User: I have a nanobody and a target, a DUF91 domain-containing protein from Candidatus Bathyarchaeota archaeon.

Target sequence: MREAVLANPSLIEEGFKPISFEKKVKPGFIDVYGVDSKGRLVVVELKRSPAGREAVLQLARYLESLKGEAGRKIRGILAAPGLRKGAQKMLEKLDMEYKHLDPKLCFETLRKWKHRKISDYFKKTAAD

Starting nanobody: EVQLVESGGGLVQAGGSLRLSCVASGILVGDHWMAWYRQPPGNERDWVATIYGDDTRYADSVKGRFTVSRDNAKNTLYLQMNSLEPEDTATYYCWDYNNLIWGQGTLVTVSS

Backbone model:
Amino acid sequence: MREAVLANPSLIEEGFKPISFEKKVKPGFIDVYGVDSKGRLVVVELKRSPAGREAVLQLARYLESLKGEAGRKIRGILAAPGLRKGAQKMLEKLDMEYKHLDPKLCFETLRKWKHRKISDYFKKTAAD
Amino acid sequence: EVQLVESGGGLVQAGGSLRLSCVASGILVGDHWMAWYRQPPGNERDWVATIYGDDTRYADSVKGRFTVSRDNAKNTLYLQMNSLEPEDTATYYCWDYNNLIWGQGTLVTVSS
Repeated sequence: MREAVLANPSLIEEGFKPISFEKKVKPGFIDVYGVDSKGRLVVVELKRSPAGREAVLQLARYLESLKGEAGRKIRGILAAPGLRKGAQKMLEKLDMEYKHLDPKLCFETLRKWKHRKISDYFKKTAAD
Repeated sequence: EVQLVESGGGLVQAGGSLRLSCVASGILVGDHWMAWYRQPPGNERDWVATIYGDDTRYADSVKGRFTVSRDNAKNTLYLQMNSLEPEDTATYYCWDYNNLIWGQGTLVTVSS
């Protein structure tokens, strides 16, 4: 899933740009760390299966670790093929977002990306 | 250690211009996602502009009036502020997205 987001950041949302992957923070590693079209920090938790409360809590811990530095302008997005009960309500209470992201779509994105032979972390024009 | 030092703030009349500088050490500004933020008196920090490579982004309130740029040889980030309004009065901060580091700020006061 991380490679698919590298190949096509719009899988998260239009205007999203990843800054780093597996960014080290105090409680662990952020799957995708980036910036939106309005300059806000975006922390993305990626799950290959429907996400439960533990994934929401993990994302919340990452956001809390960054609030001292970046303030309240931080977005948290849980990207998964679905949500289990309890996860949706917890996301709403914590003012965090859900993005439906299917492993099948990630696979299709990677197939197209590999055929174009783009090797750069960011979308750059490459001479093929 | 990463440090960001802003300068160029001051008192200016409405309609005037200022250029802010952010001199960096411990990083190369050209390799990082960098931004300007501002904090009006008694308010939260608001995003102003972001730059990385050729990617520049602006808050709607400053579009067309402010320009973010950098000089890699001087390791310096700039904010050119034109057509200043009293609402632009704030402490302006340089921000490094990659390291989560703020500068100490430079005060801009726009009088009517």

Where does the nanobody sit, and what holds it there?

Advisor: It covers a patch of strands and loops on the target, chiefly Lys17 to Ile19, Tyr33 to Gly39 and Leu41, with the loops around Lys23 and Glu69 to Arg72 at the edges. Nothing here is measured: the structures are modelled, and each shift in binding reflects how a structure prediction model rates that variant's interface.

On the binder, numbered straight along the chain, CDR1 supplies Trp33, which lies against the target's Lys17, Ile19 and Val35. CDR2 supplies Arg57, whose side chain hydrogen-bonds to the backbone of Gly15 and Asp36. CDR3 supplies Trp95, Tyr97, Asn98 and Leu100. Framework residues Tyr37, Trp47 and Trp102 add contacts with the target's Gly39, Lys38, Glu69 and Ala70.

User: Start with D55E. Is that mutant a gain, a loss or neutral for binding?

Advisor: Binder Asp55 is in CDR2, where it only grazes the target's Lys17. The substitution keeps the negative charge and lengthens the side chain. The label is loss: predicted binding is plainly weaker, and the incumbent stays as it is. Yet Glu55 does form a salt bridge with Lys17. The contacts therefore don't explain the result; an added charge pair evidently isn't enough for the model.

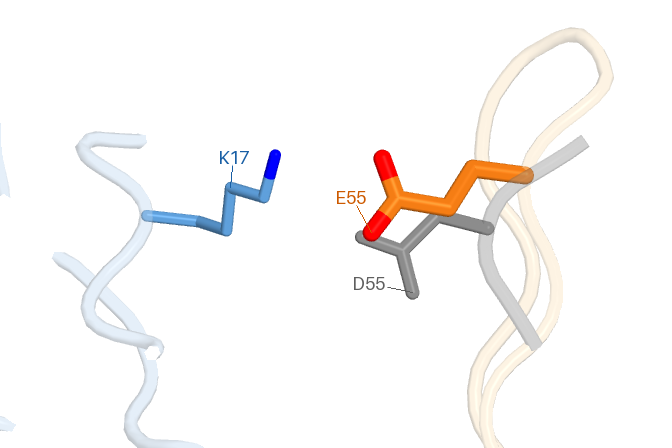
D55E beside the target's Lys17, with the old side chain in gray, the new one in orange and the target in blue. Here and below, any dashes link polar atoms that lie close in one sampled model; the description keeps to bonds found in a majority of the models.

User: Next, Y52L. How would binding shift if the incumbent took it on?

Advisor: Tyr52 is also in CDR2, but it has no steady contact with the target. Leu replaces a large aromatic ring with a smaller, greasy side chain. Binding would probably weaken, and by a large margin; the incumbent is unchanged. The model finds no reliable placement for this mutant. Since Tyr52 wasn't holding the target, the contacts give no reason for so large a drop.

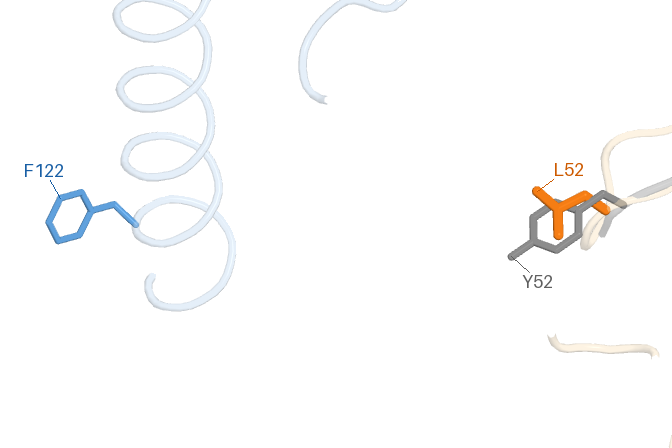
Y52L, drawn with the target's Phe122.

User: Now the middle of CDR3. Rank Y97N against the incumbent: which binds more strongly?

Advisor: Tyr97 is one of the busiest binder residues. Its ring lies against the target's Ile19, Val35, Gly39 and Leu41, its side chain hydrogen-bonds to the backbone of Gly39, and its own backbone hydrogen-bonds to Tyr33. The incumbent is predicted to bind far more strongly, so Tyr97 stays. With Asn97 the model no longer commits to a binding arrangement. Probably the small, polar Asn can't replace the broad ring on this largely greasy surface.

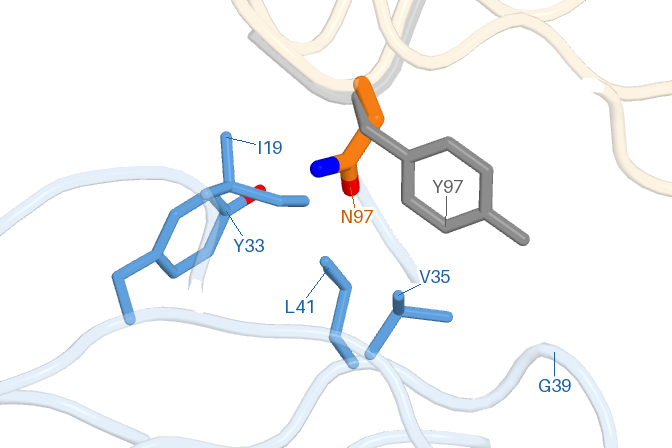
Y97N laid onto the earlier design's pose, with the target's Ile19, Tyr33, Val35, Gly39 and Leu41.

User: And L100P? How would you characterise its binding?

Advisor: Leu100, towards the end of CDR3, rests against the target's Lys23 and Glu69. Pro is also nonpolar, but its ring restricts the backbone. Binding is impaired, severely so by prediction, and the incumbent is kept. No trustworthy interface emerges for Pro100. A likely reason is that Pro's rigidity doesn't suit the loop here.

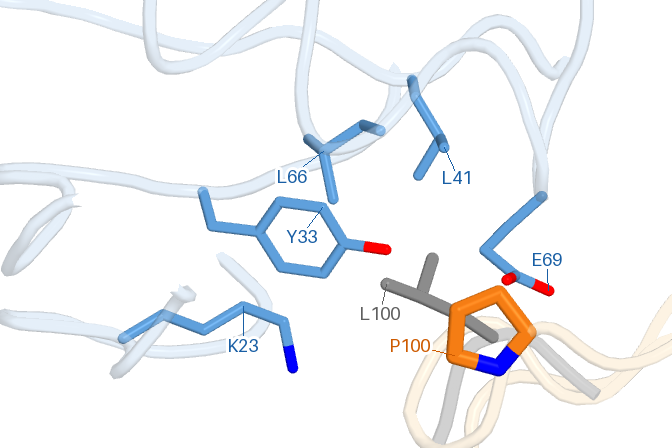
L100P laid onto the earlier design's pose, with the target's Lys23, Tyr33, Leu41, Leu66 and Glu69.

User: Could N98S cost the binder some of its grip?

Advisor: Asn98 in CDR3 hydrogen-bonds to the target's Lys23 through its backbone, not its side chain, so a swap to Ser might look harmless. Yes, the grip is expected to loosen, plainly though not drastically, and Asn98 remains. Ser98 keeps the backbone hydrogen bond. What changes is that binder Arg57 now comes close to the target's Lys17. Two positive charges near each other may account for part of the loss.

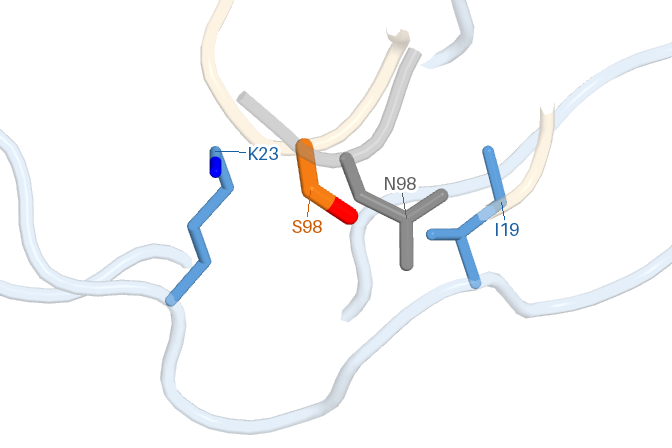
N98S, with the target's Ile19 and Lys23.

User: How does W95K stack up against the incumbent?

Advisor: Trp95 opens CDR3 and lies against the target's Glu69 and Ala70. Lys swaps a wide aromatic surface for a flexible, positively charged chain, which could in principle pair with Glu69. The mutant falls far behind the incumbent in the predictions, so Trp95 is retained. The model can't place Lys95 with any confidence. The inference is that losing the aromatic surface matters more than any attraction between opposite charges.

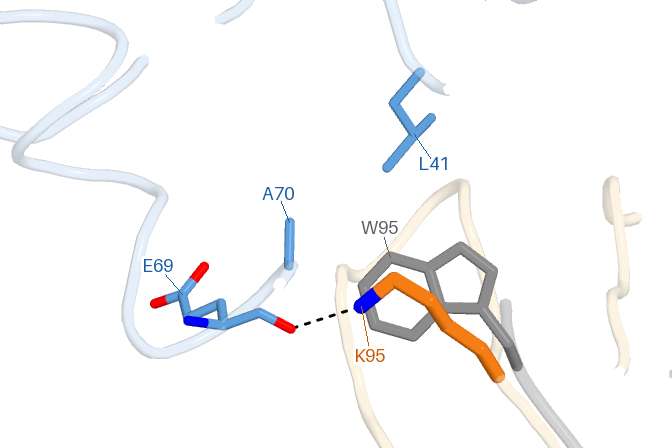
W95K, with the target's Leu41, Glu69 and Ala70.

User: Back to position 100 with L100Y. Gain, loss or neutral?

Advisor: The incumbent still has Leu100 against the target's Lys23 and Glu69. Tyr offers more surface, plus a hydroxyl group. The label is loss, and a large one as computed; Leu100 stays. Again no dependable pose results. Tyr is much bulkier than Leu, so it may simply not fit the space.

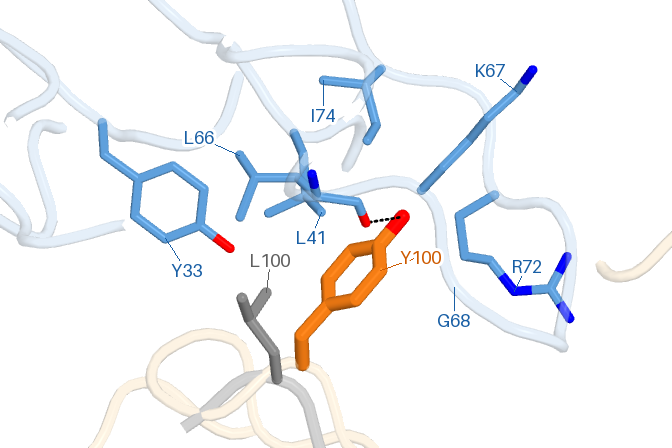
L100Y, with the target's Tyr33, Leu41, Leu66, Lys67, Gly68, Arg72 and Ile74.

User: What about CDR2's arginine? How would R57Q shift binding?

Advisor: Arg57 reaches the backbone of the target's Gly15 and Asp36 with side-chain hydrogen bonds and lies against Ser37. Gln can still hydrogen-bond, but it is shorter and uncharged. Binding would probably weaken greatly, so the incumbent keeps Arg57. The modelled interface loses its certainty with Gln57. Plausibly, Gln lacks the reach to serve both backbone sites.

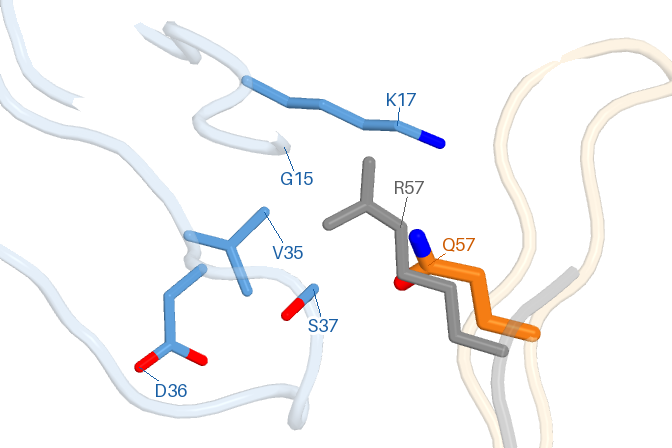
R57Q, with the target's Gly15, Lys17, Val35, Asp36 and Ser37.

User: Rank L100D against the incumbent.

Advisor: This substitution puts a short, negatively charged side chain where Leu100 touches the target's Lys23 and Glu69. One neighbour could attract it and the other repel it. The incumbent is predicted to bind much more strongly, and Leu100 stays. The model settles on no firm position for Asp100. A charge in place of a greasy side chain, close to the acidic Glu69, is a reasonable explanation.

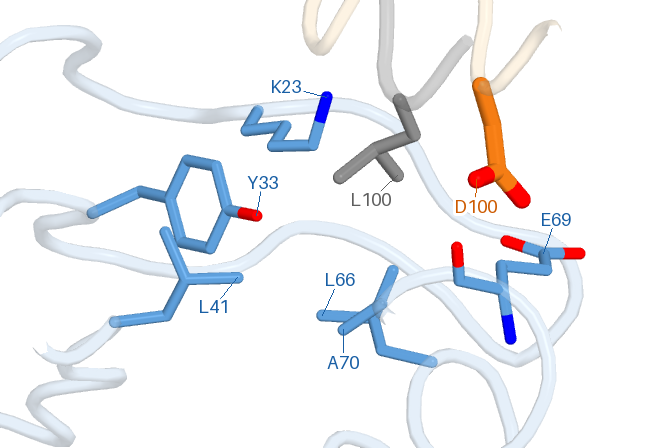
L100D, with the target's Lys23, Tyr33, Leu41, Leu66, Glu69 and Ala70.

User: Characterise N98D, then. It is nearly the same size as Asn.

Advisor: It is, but it adds a negative charge near the target's Lys23, which Asn98 meets through its backbone. Binding comes out badly impaired in the predictions, and the incumbent holds. Asp98 yields no convincing interface, so there are no contacts to interpret. Attraction to Lys23 might have been expected to help; why it fails to remains unexplained.

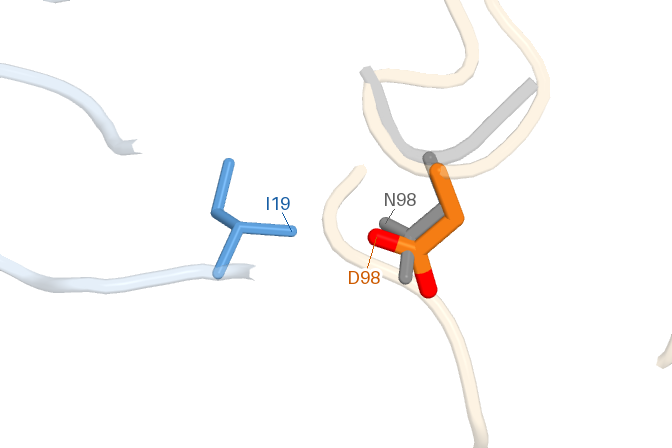
N98D, with the target's Ile19.

User: Could T50A cost the binder any grip?

Advisor: Thr50, in CDR2, does no more than brush the target's Gly39. Ala removes its hydroxyl and leaves a smaller side chain. Yes, the grip is predicted to loosen, and by a lot, so Thr50 stays. The model is left without a believable pose. So slight a contact hardly explains so big a fall; Thr50 may matter more to the binder's own shape than to the target.

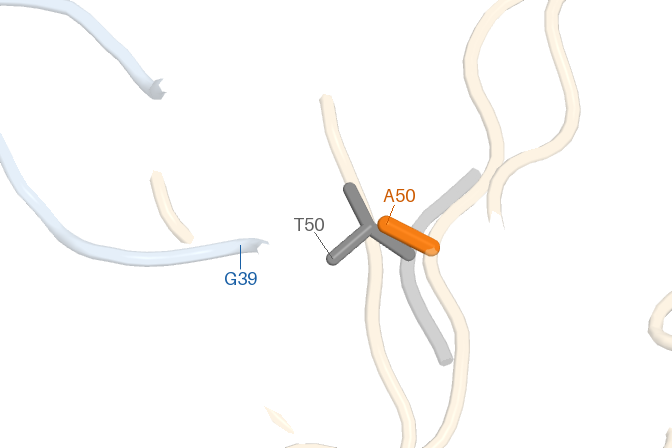
T50A, with the target's Gly39.

User: Tyr97 again, this time Y97I. How does it stack up?

Advisor: Tyr97 still lies across the target's Ile19, Val35, Gly39 and Leu41, with hydrogen bonds to Tyr33 and Gly39. Unlike Asn, Ile is greasy, but it has neither ring nor hydroxyl. The mutant sits far behind the incumbent by prediction, and Tyr97 is kept. Ile97 gives no settled placement either. Greasiness alone seems insufficient: Ile can't make Tyr's side-chain hydrogen bond to the Gly39 backbone.

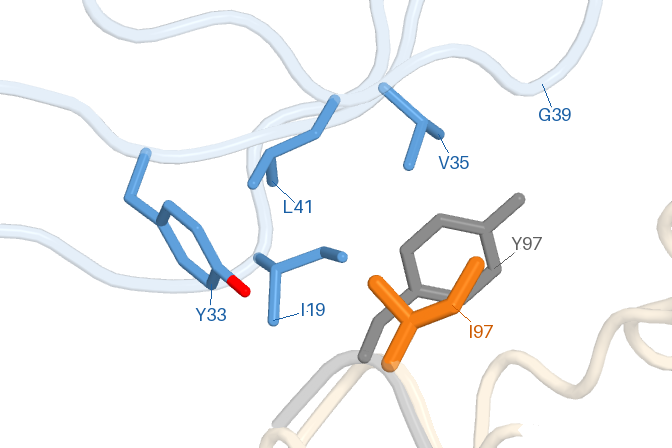
Y97I, with the target's Ile19, Tyr33, Val35, Gly39 and Leu41.

User: And R57N: gain, loss or neutral?

Advisor: It replaces the same Arg57, with its hydrogen bonds to the backbone of the target's Gly15 and Asp36, by a side chain shorter still than Gln. The label is loss, again a large one in the model's view, and the incumbent keeps Arg57. Asn57 has no reliable pose. As with Gln, missing length and charge are the likely cause.

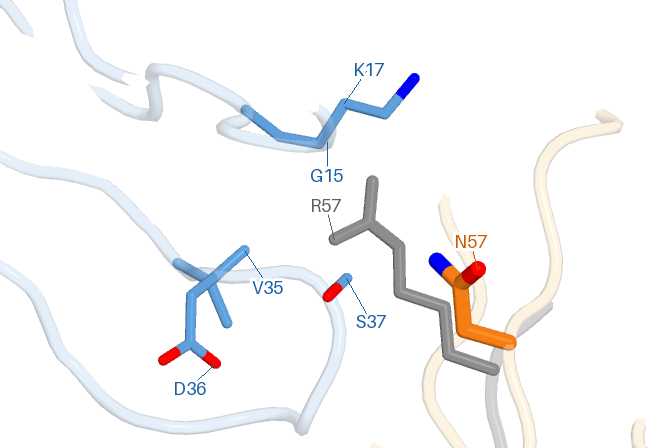
R57N, with the target's Gly15, Lys17, Val35, Asp36 and Ser37.

User: Return to position 52 with Y52G. How would that shift binding?

Advisor: Tyr52 makes no steady contact with the target, and Gly removes the side chain altogether. Binding would probably strengthen, by a plain margin, so Y52G enters the incumbent. Gly52 doesn't touch the target steadily either. The contacts don't explain the gain, though they do suggest that Tyr's bulk isn't needed here. Leu's poor showing means that trimming the ring isn't enough by itself.

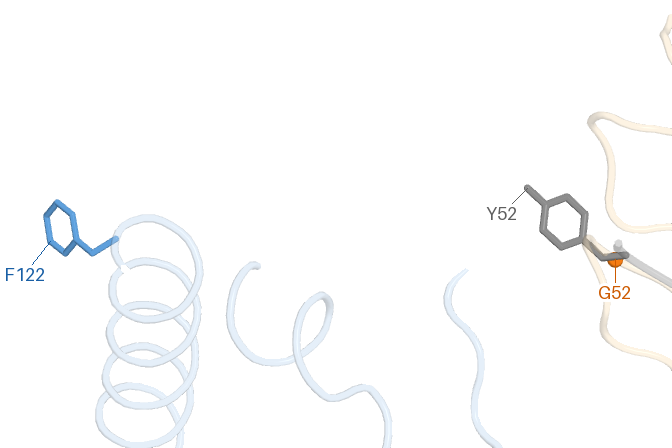
Y52G, with the target's Phe122.

User: With Gly52 in place, rank N98E against the new incumbent.

Advisor: Asn98 still offers its backbone hydrogen bond to the target's Lys23, and Glu brings a longer, negatively charged side chain. The incumbent is predicted to bind more strongly, by a plain margin, so Asn98 stays. Glu98 keeps the backbone hydrogen bond and also leans on Ile19. A charged side chain against greasy Ile19 is a poor match, which may be part of the reason.

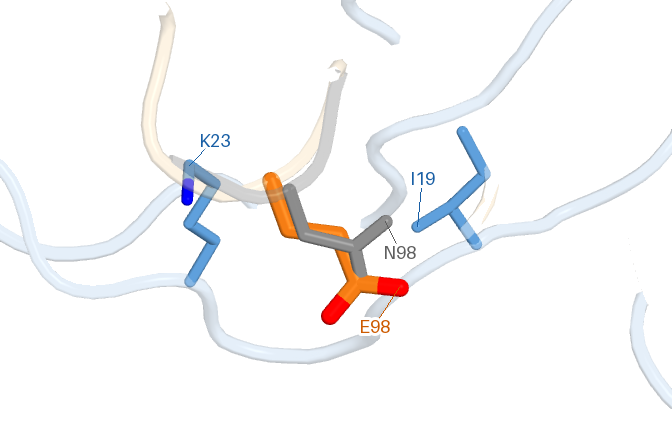
N98E, with the target's Ile19 and Lys23.

User: Next door, how would you characterise N99T?

Advisor: Asn99 has no steady contact with the target. Thr is similar in size, but branched and less polar. Binding is improved, plainly, according to the model, and N99T joins Y52G in the incumbent. Thr99 doesn't touch the target either, and nearby Trp95 even loses its contact with the side of Glu69. The gain is therefore not explained by the contacts.

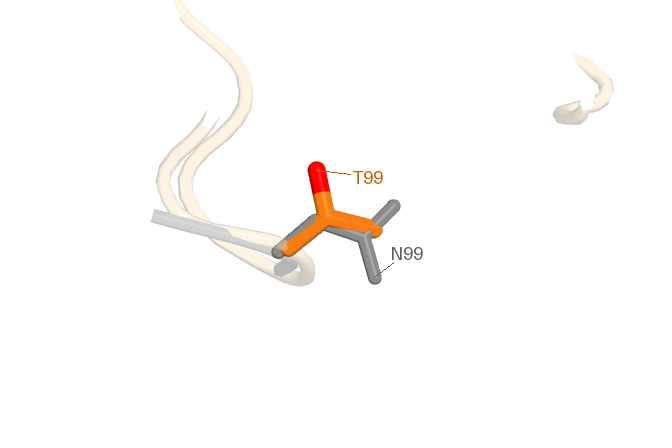
N99T in CDR3, with no target residue close enough to draw.

User: Could M34I cost this incumbent some grip?

Advisor: Met34 is in CDR1, beside Trp33, but doesn't itself hold the target. Ile is also greasy, with a stiffer, branched side chain. No, the grip is predicted to tighten, by a plain margin, and M34I is carried forward. Ile34 makes no steady target contact, so any benefit is probably indirect, perhaps through how the binder's own loop is supported.

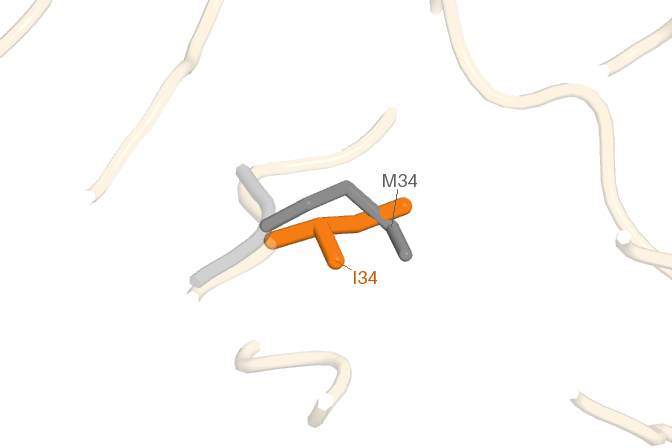
M34I in CDR1, with no target residue close enough to draw.

User: Where does that leave the design?

Advisor: The best design is the start plus Y52G+N99T+M34I, and its predicted binding is far better than the start's.

Final nanobody: EVQLVESGGGLVQAGGSLRLSCVASGILVGDHWIAWYRQPPGNERDWVATIGGDDTRYADSVKGRFTVSRDNAKNTLYLQMNSLEPEDTATYYCWDYNTLIWGQGTLVTVSS

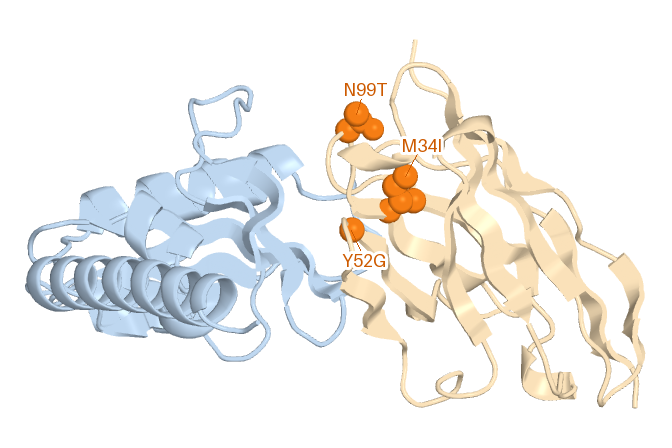
The whole final complex, with the target in pale blue, the binder in pale orange and the changed side chains as orange spheres.

Its modelled interface is confident. Trp33, Arg57, Tyr97 and Asn98 keep their main roles. Compared with the start, binder Tyr37 now hydrogen-bonds to the target's Arg72, Trp47 also reaches Arg72, and the side chain of Trp95 hydrogen-bonds to the backbone of Glu69.

User: So what does this target want from a binder?

Advisor: The predictions favor an aromatic residue with a hydroxyl at binder position 97, over the target's Ile19, Val35 and Gly39; neither Asn nor Ile substitutes for Tyr. They favor a long, charged Arg at 57 to reach the backbone of Gly15 and Asp36, since both Gln and Asn fall far short. At 100, beside Glu69, they favor Leu over something rigid, bulky or acidic. Trp at 95 looks valuable against Ala70, though Lys is the only alternative tried. Trp33, Trp47 and Trp102 also carry contacts, but no substitution tests them.

Asn is favored at 98 even though its visible bond is through the backbone: Ser and Glu keep that bond and still lose, and Asp does worse. Courting the target's lysines with acidic side chains is therefore best avoided at 98. Reaching further for Lys17 from 55 doesn't pay either, as Glu gains a salt bridge there yet ranks below Asp.

Finally, residues that don't touch the target still count. Gly at 52, Thr at 99 and Ile at 34 each bring a predicted gain, while Leu at 52 and Ala at 50 bring large losses. The contacts don't say why, so those preferences are worth carrying as observations, not rules.